The target was a DUF4376 domain-containing protein from Pasteurellaceae.

Target sequence: MRSKINAKRDACVNGGVYVPAIEKWVDTDEKGRATLVEIKADFDLNGKTEENGEPRIFTLICADNTAQPLDFDKFKAVWNAAKTLKEKMFENAYMHKILLEQAENPLEYDWSIGWSQTYEEYQNEQEKSI

Starting binder sequence: GFEEVERLLEELLEVVENDKEPKYPFQKELAEKQLNKMLNILRSYREDPGEESEEEVRRRLLRKVKAMIIFMFFYKPEAIPKLERIQEILENN

Co-folded model of the target and the binder:
């Protein structure tokens, strides 16, 4: 039971996040998170503006394979969404494990509540709408 | 006794049900579910104890209360004193 909760947690953490500020799903698997860390490091080193005074822009390939130009403010929204997803899923998993410990029948414990939608689940729902 | 525990649980459930801005919606959902389970245990025991003794019911409730105290640390710490009151009642009877 606990290993199934951890597997669900990890599937959700790696399953993408919707970012309202850019109206796109962003990858949150290992490679997606590494990309966000690289972009953050570049902003930390080089600042928010180019030498010519224009905003520094990074192109992010979103979950639907579209290119999204990100200035610092849009990147921050992406960063915070990914961070919040991970925090929520780890907290939800911990809460379920705490409640599982007091269940009279662990095999009947319902741990279905609190998991974020993945991009794959979102796509499946959109296909039903067609 | 169980009457006071039930009253305190009903007060807690009302507090949770009236929370319109939980940090995460799943915290409220889980709290409501667990509080209702404890209330159902008490109400079922009152109406038809079945095979379970009062002591067995106390032990089941106490385990759930202890878990809920940990849960409320993350969700709604102001609820902890009332849960500790319930724990005290269950441990001393």
């Amino acid at each position: 039971m606990r290993s199934k909760i951890n597997a669900k947690r990890d599937a959700c953490v790696n399953g993408g996040v919707y970012v309202p500020a850019i109206e796109k799903w962003v990858d949150t698997d290992e490679k997606g998170r590494a990309t966000l860390v690289e972009i953050k490091a570049d902003f930390d080193l080089n600042g928010k503006t180019e030498e010519n005074g224009e905003p520094r822009i990074f192109t992010l390939i979103c979950a639907d394979n579209t290119a999204q130009p990100l200035d610092f403010d849009k990147f921050k929204a992406v960063w915070n969404a990914a961070k919040t997803l991970k925090e929520k899923m780890f907290e939800n998993a911990y809460m379920h494990k705490i409640l599982l410990e007091q269940a009279e029948n662990p095999l009947e414990y319902d741990w279905s509540i609190g998991w974020s939608q993945t991009y794959e689940e979102y796509q499946n729902e959109q296909e039903k709408s067609i | 006794g169980f009457e006071e525990v039930e009253r305190l649980l009903e007060e807690l459930l009302e507090v949770v049900e009236n929370d319109k801005e939980p940090k995460y919606p799943f915290q409220k959902e889980l709290a409501e579910k667990q509080l209702n389970k404890m209330l159902n245990i008490l109400r079922s025991y009152r109406e038809d104890p079945g095979e379970e003794s009062e002591e067995e019911v106390r032990r089941r409730l106490l385990r759930k209360v202890k878990a809920m105290i940990i849960f409320m640390f993350f969700y709604k710490p102001e609820a902890i004193p009332k849960l500790e009151r319930i724990q005290e009642i269950l441990e001393n009877n």

All structures and binding effects here were computed rather than measured, and may be mistaken.

The first design made the binder changes Phe26Thr+Leu30Val+Arg63His+Phe74Tyr. In helix 2, Phe26 had rested on target Lys88, Asn92 and Gly114, and Leu30 on target His96, Leu99 and Ile113. In helix 3, Arg63 had touched target Glu101 and Gln102, and Phe74 target Tyr94 and Met95. The predicted change in binding was a large decrease, so the starting binder remained the working design. No reliable bound structure emerged. Shrinking the helix 2 side chains may have left gaps, but no single change could be blamed.

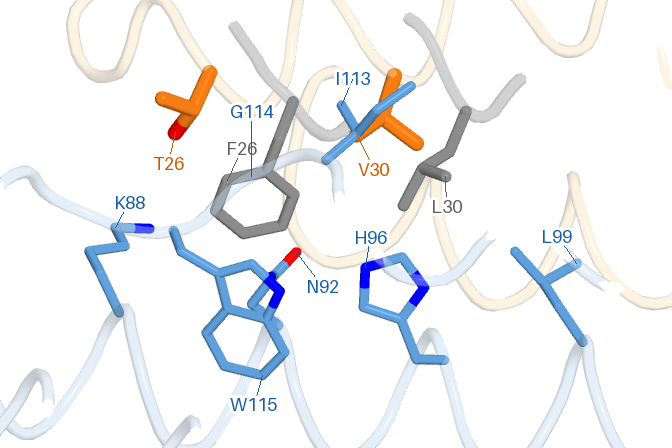
Phe26Thr and Leu30Val, with old side chains in gray, new ones in orange, and target residues including Lys88, Asn92, His96 and Leu99 in blue. Here and below, any dashes link polar atoms that lie close in one sampled model; the text counts only contacts that most of the models share.

Ile70Lys replaced a helix 3 isoleucine that lay against target Ile98. As long as it was included, the binder was predicted to outbind the working design by a wide margin. The lysine still touched Ile98 and added a salt bridge to target Glu101, while binder Phe26 gained contact with target Glu91. Lysine probably suited this spot because its hydrocarbon stem could cover a nonpolar residue while its charged tip reached an acid. Ile70Lys was carried forward.

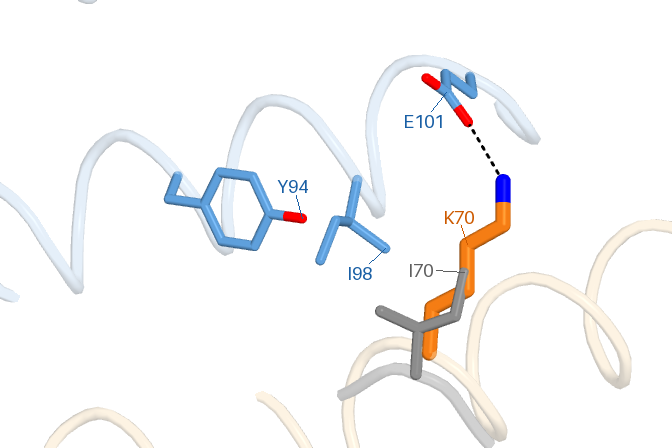
Ile70Lys beside target Tyr94, Ile98 and Glu101.

Tyr24Arg changed a loop tyrosine that leaned on target Lys88 and Glu91. The computed binding outcome, with the working design as the point of comparison, was a large loss. The arginine formed a salt bridge with Glu91 but gave up the tyrosine's packing, and binder Phe26 left target Lys88, Glu91 and Asn92 while picking up target Ile113. A new charge pair apparently could not replace a ring that also helped seat its neighbor.

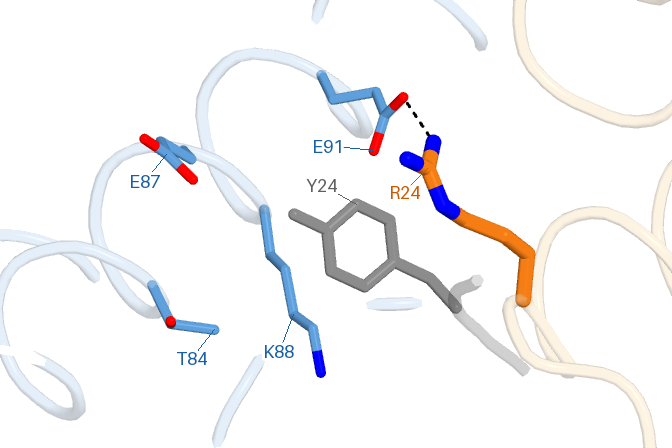
Tyr24Arg with target Thr84, Glu87, Lys88 and Glu91.

Glu29Leu put a nonpolar side chain in helix 2, where the glutamate had touched target Ile113. The predicted effect on binding was a steep decrease. The binder could no longer be placed on the target with confidence. Leucine would seem a natural partner for isoleucine, so the contacts did not explain this result.

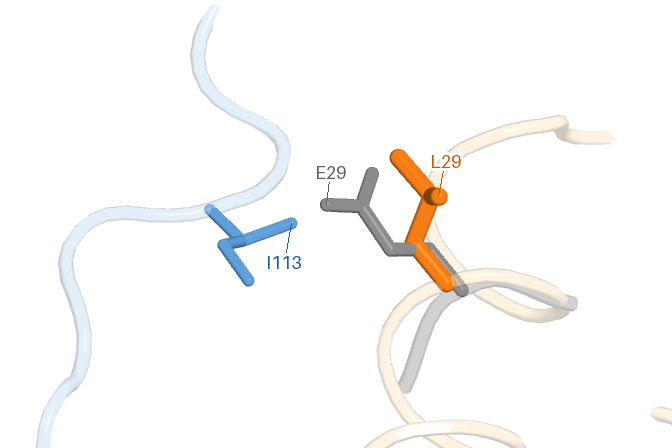
Glu29Leu next to target Ile113.

Lys64Ala trimmed a helix 3 lysine that hydrogen-bonded to the side chain and backbone of target Gln102 and formed a salt bridge with target Glu104. With this change included, the binder was expected to underperform the working design. The alanine made no lasting contact with the target, presumably because it had neither the reach nor the charged amino group that this polar patch called for.

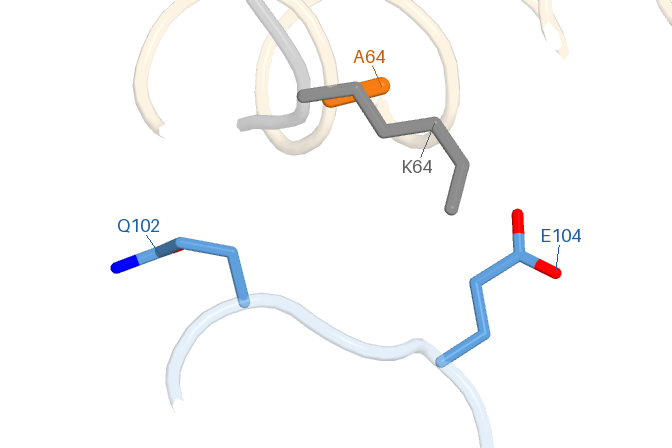
Lys64Ala opposite target Gln102 and Glu104.

Leu30Phe enlarged the helix 2 leucine that sat among target His96, Leu99 and Ile113. Compared with the working design, the modelled binding outcome was a heavy loss. No dependable bound arrangement was found. Both side chains are hydrophobic, so the likely trouble was shape, with a broad, rigid ring fitting poorly into the space that leucine had occupied.

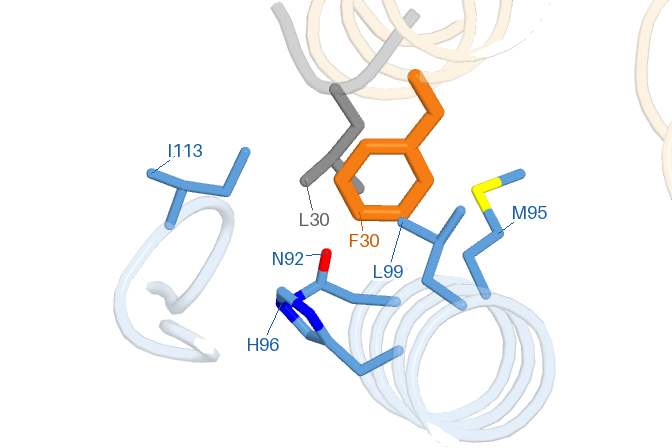
Leu30Phe among target Asn92, Met95, His96, Leu99 and Ile113.

The next design combined Phe26Tyr+Asn40Lys+Glu51Ala+Phe74Leu. Binder Phe26 had contacted target Lys88, Glu91, Asn92 and Gly114, and binder Phe74 had covered target Tyr94 and Met95. Asn40 in helix 2 and Glu51 in a loop had no stable partner on the target. The computed change in binding was a decrease. Tyr26 hydrogen-bonded to the backbone of target Lys88 and Asn92, Leu74 kept the phenylalanine's partners, and Lys40 and Ala51 stayed uninvolved. Binder residues 24 and 26 both lost their packing against target Glu91, which may have outweighed the new hydrogen bonds, although this design alone could not separate the changes.

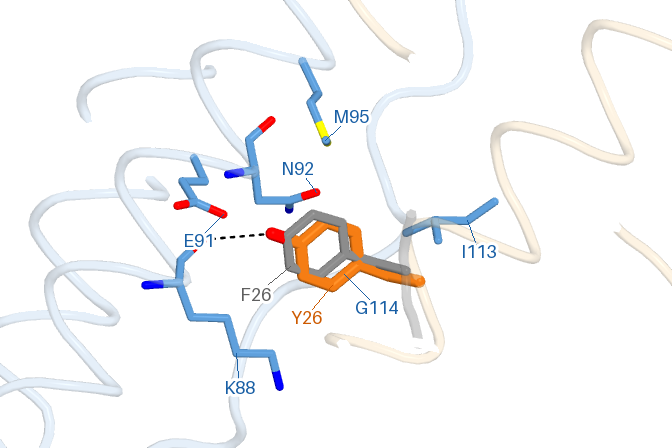
Phe26Tyr with target residues including Lys88, Glu91, Asn92 and Gly114.

Leu30Ala shortened the leucine that touched target His96, Leu99 and Ile113. As long as it carried this change, the binder was predicted to fall far short of the working design. Its position on the target became uncertain, and a lone methyl group probably left a hollow in the interface. Together with Leu30Phe, this suggested a site that tolerated little change of size in either direction.

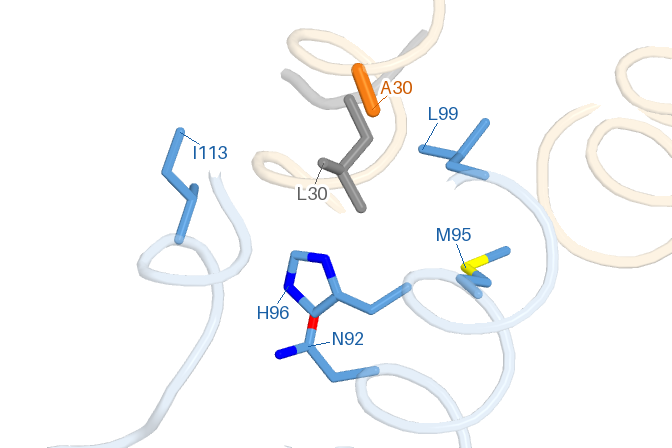
Leu30Ala among target Asn92, Met95, His96, Leu99 and Ile113.

Phe74Leu was then made alone, at the helix 3 position facing target Tyr94 and Met95. The predicted binding outcome, set against the working design, was a gain, and the change was kept. Leucine touched the same target residues, so the contacts gave no clear reason, though a smaller, more flexible side chain may have settled more comfortably. The earlier loss in a design containing Phe74Leu therefore probably came from its companion changes or from their combination.

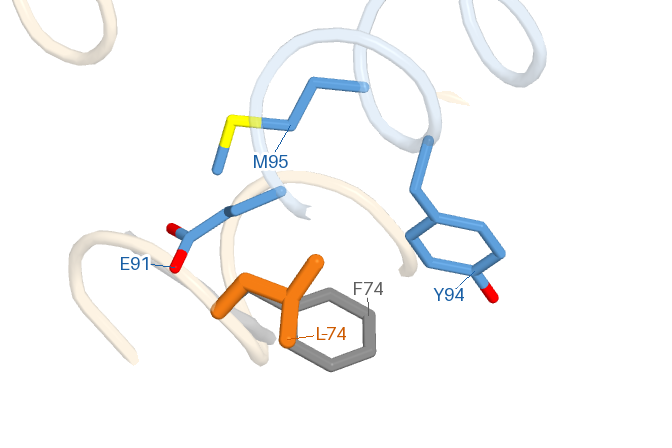
Phe74Leu beside target Glu91, Tyr94 and Met95.

Leu30Ile+Ile41Ala+Arg60Lys+Lys70Ile spanned helices 2 and 3. Leu30 had nestled against target His96, Leu99 and Ile113, and Ile41 had grazed target Glu104. Arg60 had formed a salt bridge with that same glutamate, and Lys70 had engaged target Ile98 and Glu101. The modelled change in binding was a decrease. Ile30 missed target Leu99, Ala41 made no lasting contact, and Lys60 and Ile70 kept their packing without the salt bridges. Binder Gln34 and Lys64 also lost hydrogen bonding to target Gln102. Undoing Ile70Lys likely contributed, but its share was unknown.

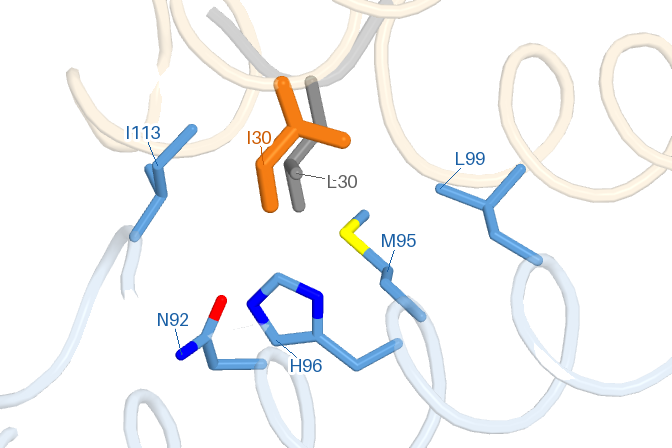
Leu30Ile among target Asn92, Met95, His96, Leu99 and Ile113.

Lys23Glu reversed the charge of a loop residue that only brushed target Glu91. With it in place, the binder was expected to underperform the working design badly. The glutamate found no steady partner, binder Tyr24 lost target Glu91, and binder Phe26 lost target Lys88 and Met95. Repulsion between the acids plausibly pushed the loop away. Because charges act at a distance, even a marginal contact can matter.

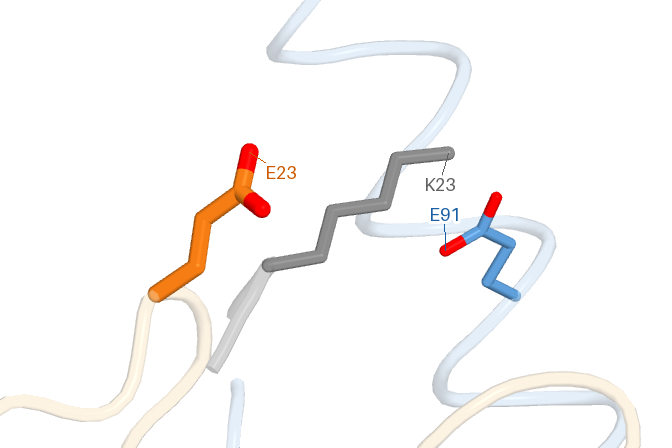
Lys23Glu near target Glu91.

Tyr24Val+Gln34Phe+Arg60Trp+Arg63Leu came next. Tyr24 had lain against target Lys88 and Glu91, while Gln34 in helix 2 had touched target Leu99 and hydrogen-bonded to target Gln102. Arg60 had paired with target Glu104, and Arg63 with the backbone of target Glu101. Relative to the working design, the computed binding outcome was a large loss. The complex could not be modelled reliably. Trading polar partners for nonpolar bulk probably left target groups unsatisfied, and removing the tyrosine ring may have added to the cost.

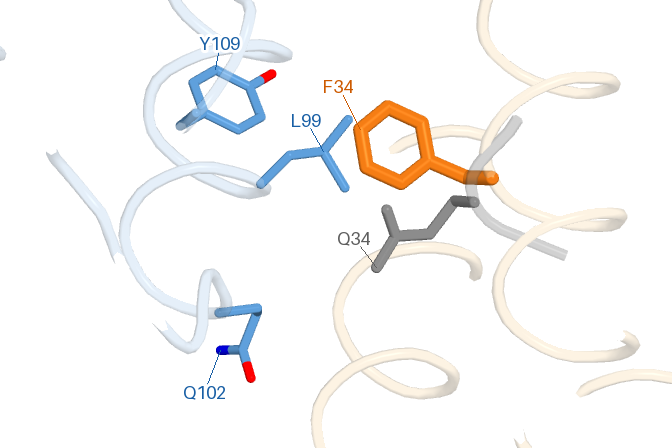
Gln34Phe with target Leu99, Gln102 and Tyr109.

Gln87Glu added a negative charge to the binder's helix 4, at a position with no regular target contact. The predicted change in binding was essentially none, and the working design stayed as it was. The glutamate did not engage the target either, which probably explained why it made so little difference.

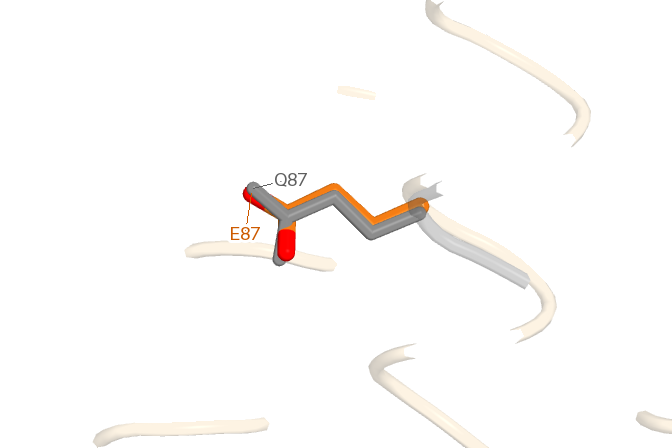
Gln87Glu on the binder, with no target residue near enough to be drawn.

Lys23Val+Tyr24Val+Phe26Gln+Phe71Trp altered the loop and helices 2 and 3. Lys23 had skimmed target Glu91, Tyr24 had met target Lys88 and Glu91, and Phe26 had rested on target Lys88, Asn92, Met95 and Gly114. Binder Phe71 had covered target Met95 and Leu99. As long as this set was included, the binder was predicted to trail far behind the working design. No trustworthy placement was obtained. Losing the rings at positions 24 and 26 was one plausible cause, and crowding by tryptophan another.

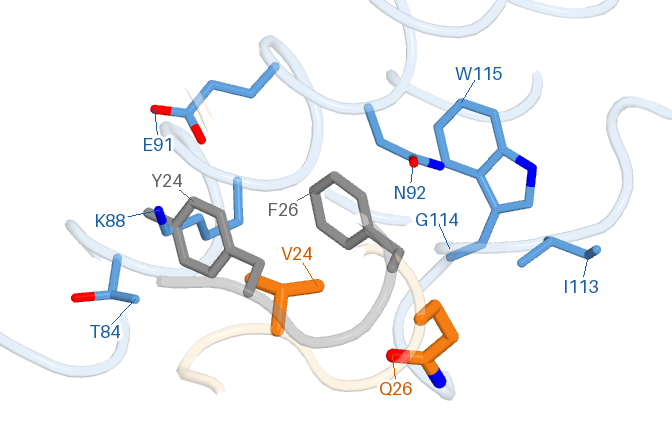
Phe26Gln and Tyr24Val with target residues including Lys88, Glu91, Asn92 and Gly114.

Tyr24Asn put a small amide in place of the loop ring that touched target Lys88 and Glu91. The modelled binding outcome, judged against the working design, was a severe loss. The asparagine hydrogen-bonded to target Asn92 and binder Lys23 gained a backbone hydrogen bond with target Lys88, but neither residue 24 nor Phe26 of the binder still packed against that lysine. As with Tyr24Arg, new polar contacts seemed a poor substitute for the ring's broad surface.

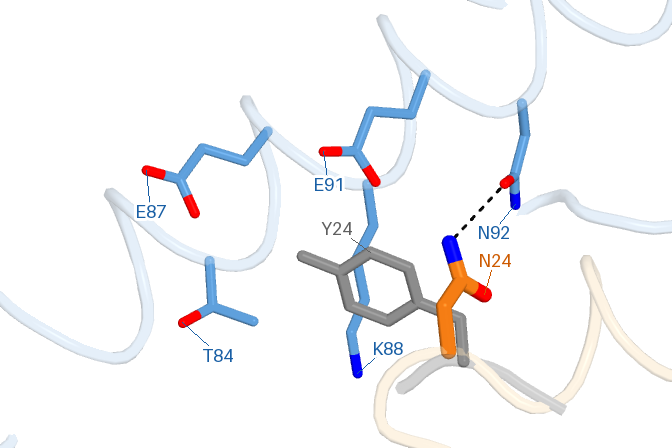
Tyr24Asn with target Thr84, Glu87, Lys88, Glu91 and Asn92.

Tyr75Trp enlarged a helix 3 ring that scarcely reached target Met95. The computed effect on binding was a decrease. Tryptophan made equally faint contact there. Elsewhere, binder Lys23 gained a salt bridge to target Glu91 and binder Lys33 reached target Ile113, while binder Tyr24 slipped off Glu91. These mixed shifts gave no clear explanation.

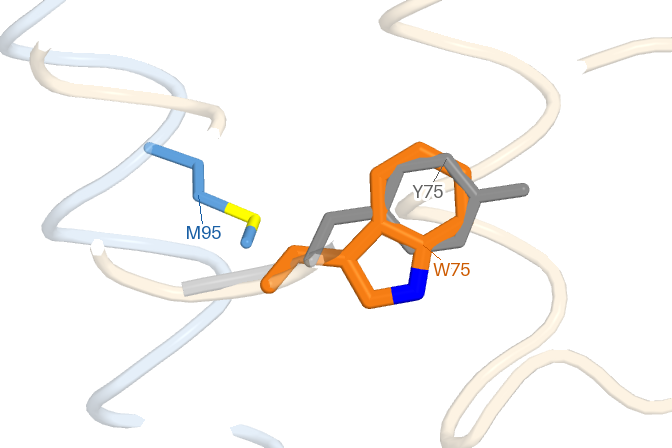
Tyr75Trp near target Met95.

Another design combined Lys23Arg+Phe71Val+Gln87Glu+Glu88Arg. Lys23 had lightly touched target Glu91, Phe71 had lain on target Met95 and Leu99, and binder Gln87 and Glu88 in helix 4 had made no lasting contact. With these changes included, the binder was predicted to outbind the working design, and all were carried forward.

Arg23 formed salt bridges with target Glu87 and Glu91, Val71 kept the phenylalanine's partners, and the helix 4 pair stayed out of the interface. Binder Tyr24 moved from target Glu91 to target Thr84 and Glu87, hydrogen-bonding to the latter. Meanwhile, binder Phe26 lost target Met95, and binder Lys70 lost its salt bridge to target Glu101. Arginine's ability to span neighboring acids offered an appealing explanation, but only Gln87Glu had been tried alone, so the credit belonged to the set.

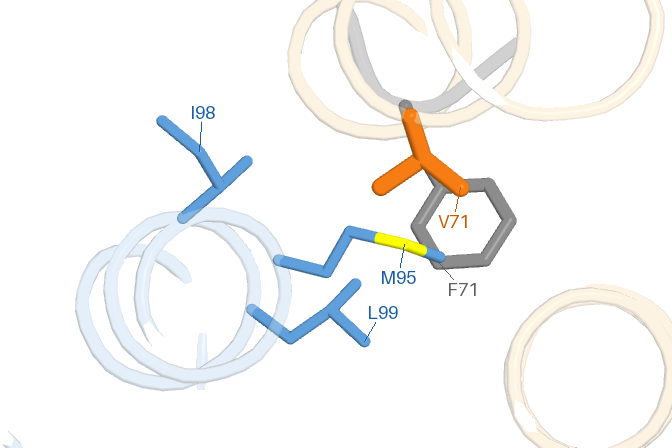
Phe71Val beside target Met95, Ile98 and Leu99.

Ala67Lys lengthened a small helix 3 residue that sat against target Gln102. With the updated working design as the point of comparison, the predicted binding outcome was a large loss. No convincing bound structure remained. The helix probably approached the target too closely here to leave room for lysine, even though the same residue had been favored a turn away at position 70.

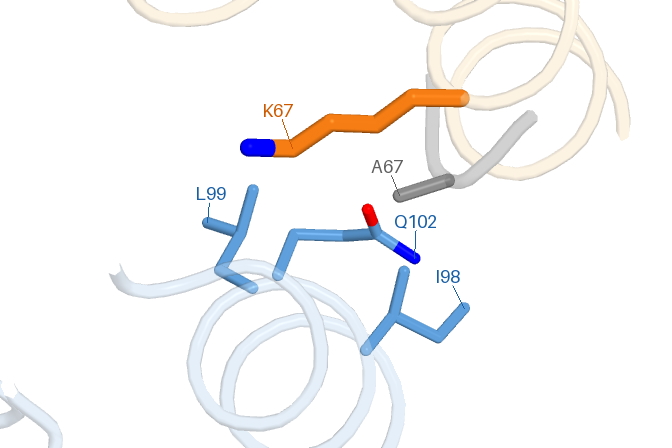
Ala67Lys facing target Ile98, Leu99 and Gln102.

Tyr24Gln+Arg60Gln+Ala67Val+Leu74Trp changed the loop and helix 3. Tyr24 had contacted target Thr84, Glu87 and Lys88, and Arg60 had paired with target Glu104. Ala67 had abutted target Gln102, and Leu74 had touched target Glu91, Tyr94 and Met95. The computed change in binding was a sharp decrease. The placement was too uncertain to reveal new contacts. The missing ring, the missing charge and the added bulk at positions 67 and 74 could each have contributed.

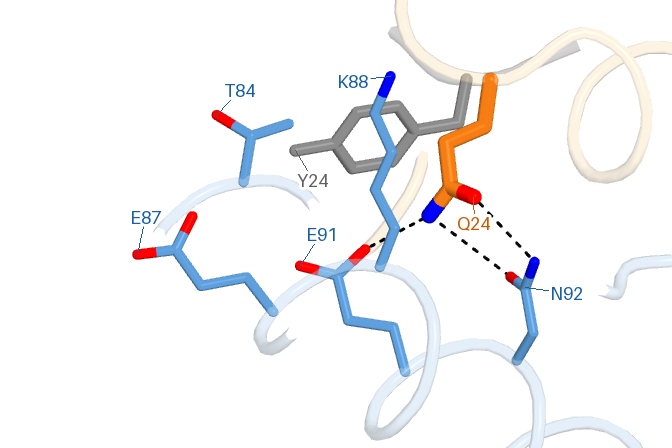
Tyr24Gln with target Thr84, Glu87, Lys88, Glu91 and Asn92.

The best design overall carried Lys23Arg+Ile70Lys+Phe71Val+Phe74Leu+Gln87Glu+Glu88Arg. It was predicted to bind far better than the starting binder, and its interface was modelled with confidence.

Final binder sequence: GFEEVERLLEELLEVVENDKEPRYPFQKELAEKQLNKMLNILRSYREDPGEESEEEVRRRLLRKVKAMIKVMFLYKPEAIPKLERIERILENN

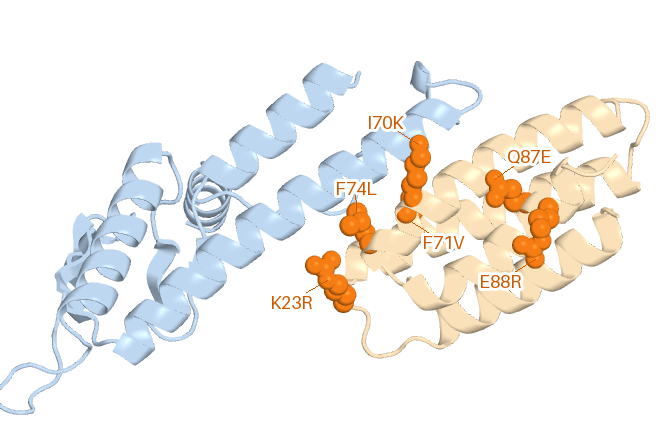
The whole final complex, with the target in pale blue, the binder in pale orange and side chains that differ from the start as orange spheres.

Against this target, the predictions favored a closely fitted nonpolar center. That meant leucine at binder position 30, against target Met95, His96, Leu99 and Ile113, and leucine over phenylalanine at 74, against target Tyr94 and Met95. Alanine suited position 67, and valine was accepted at 71 as part of a set. Beside this center they favored binder Tyr24 and probably Phe26 around target Lys88, although Phe26 was never changed alone.

Around the edge, they favored positive binder side chains facing the target's acids: arginine or lysine at 23 near target Glu87 and Glu91, Lys64 and probably Arg60 at target Glu104, and Lys70 over target Ile98, although its salt bridge to target Glu101 did not persist. Binder Gln27, Lys33 and Gln34 supplied polar contacts to target Glu91, Asp110 and Gln102 respectively, but were not tested individually. On the binder, the predictions argued against an acid at 23, giving up the ring at 24 for a polar contact, leucine in place of Glu29, resizing Leu30, trimming Lys64, and adding bulk at 67 or 75.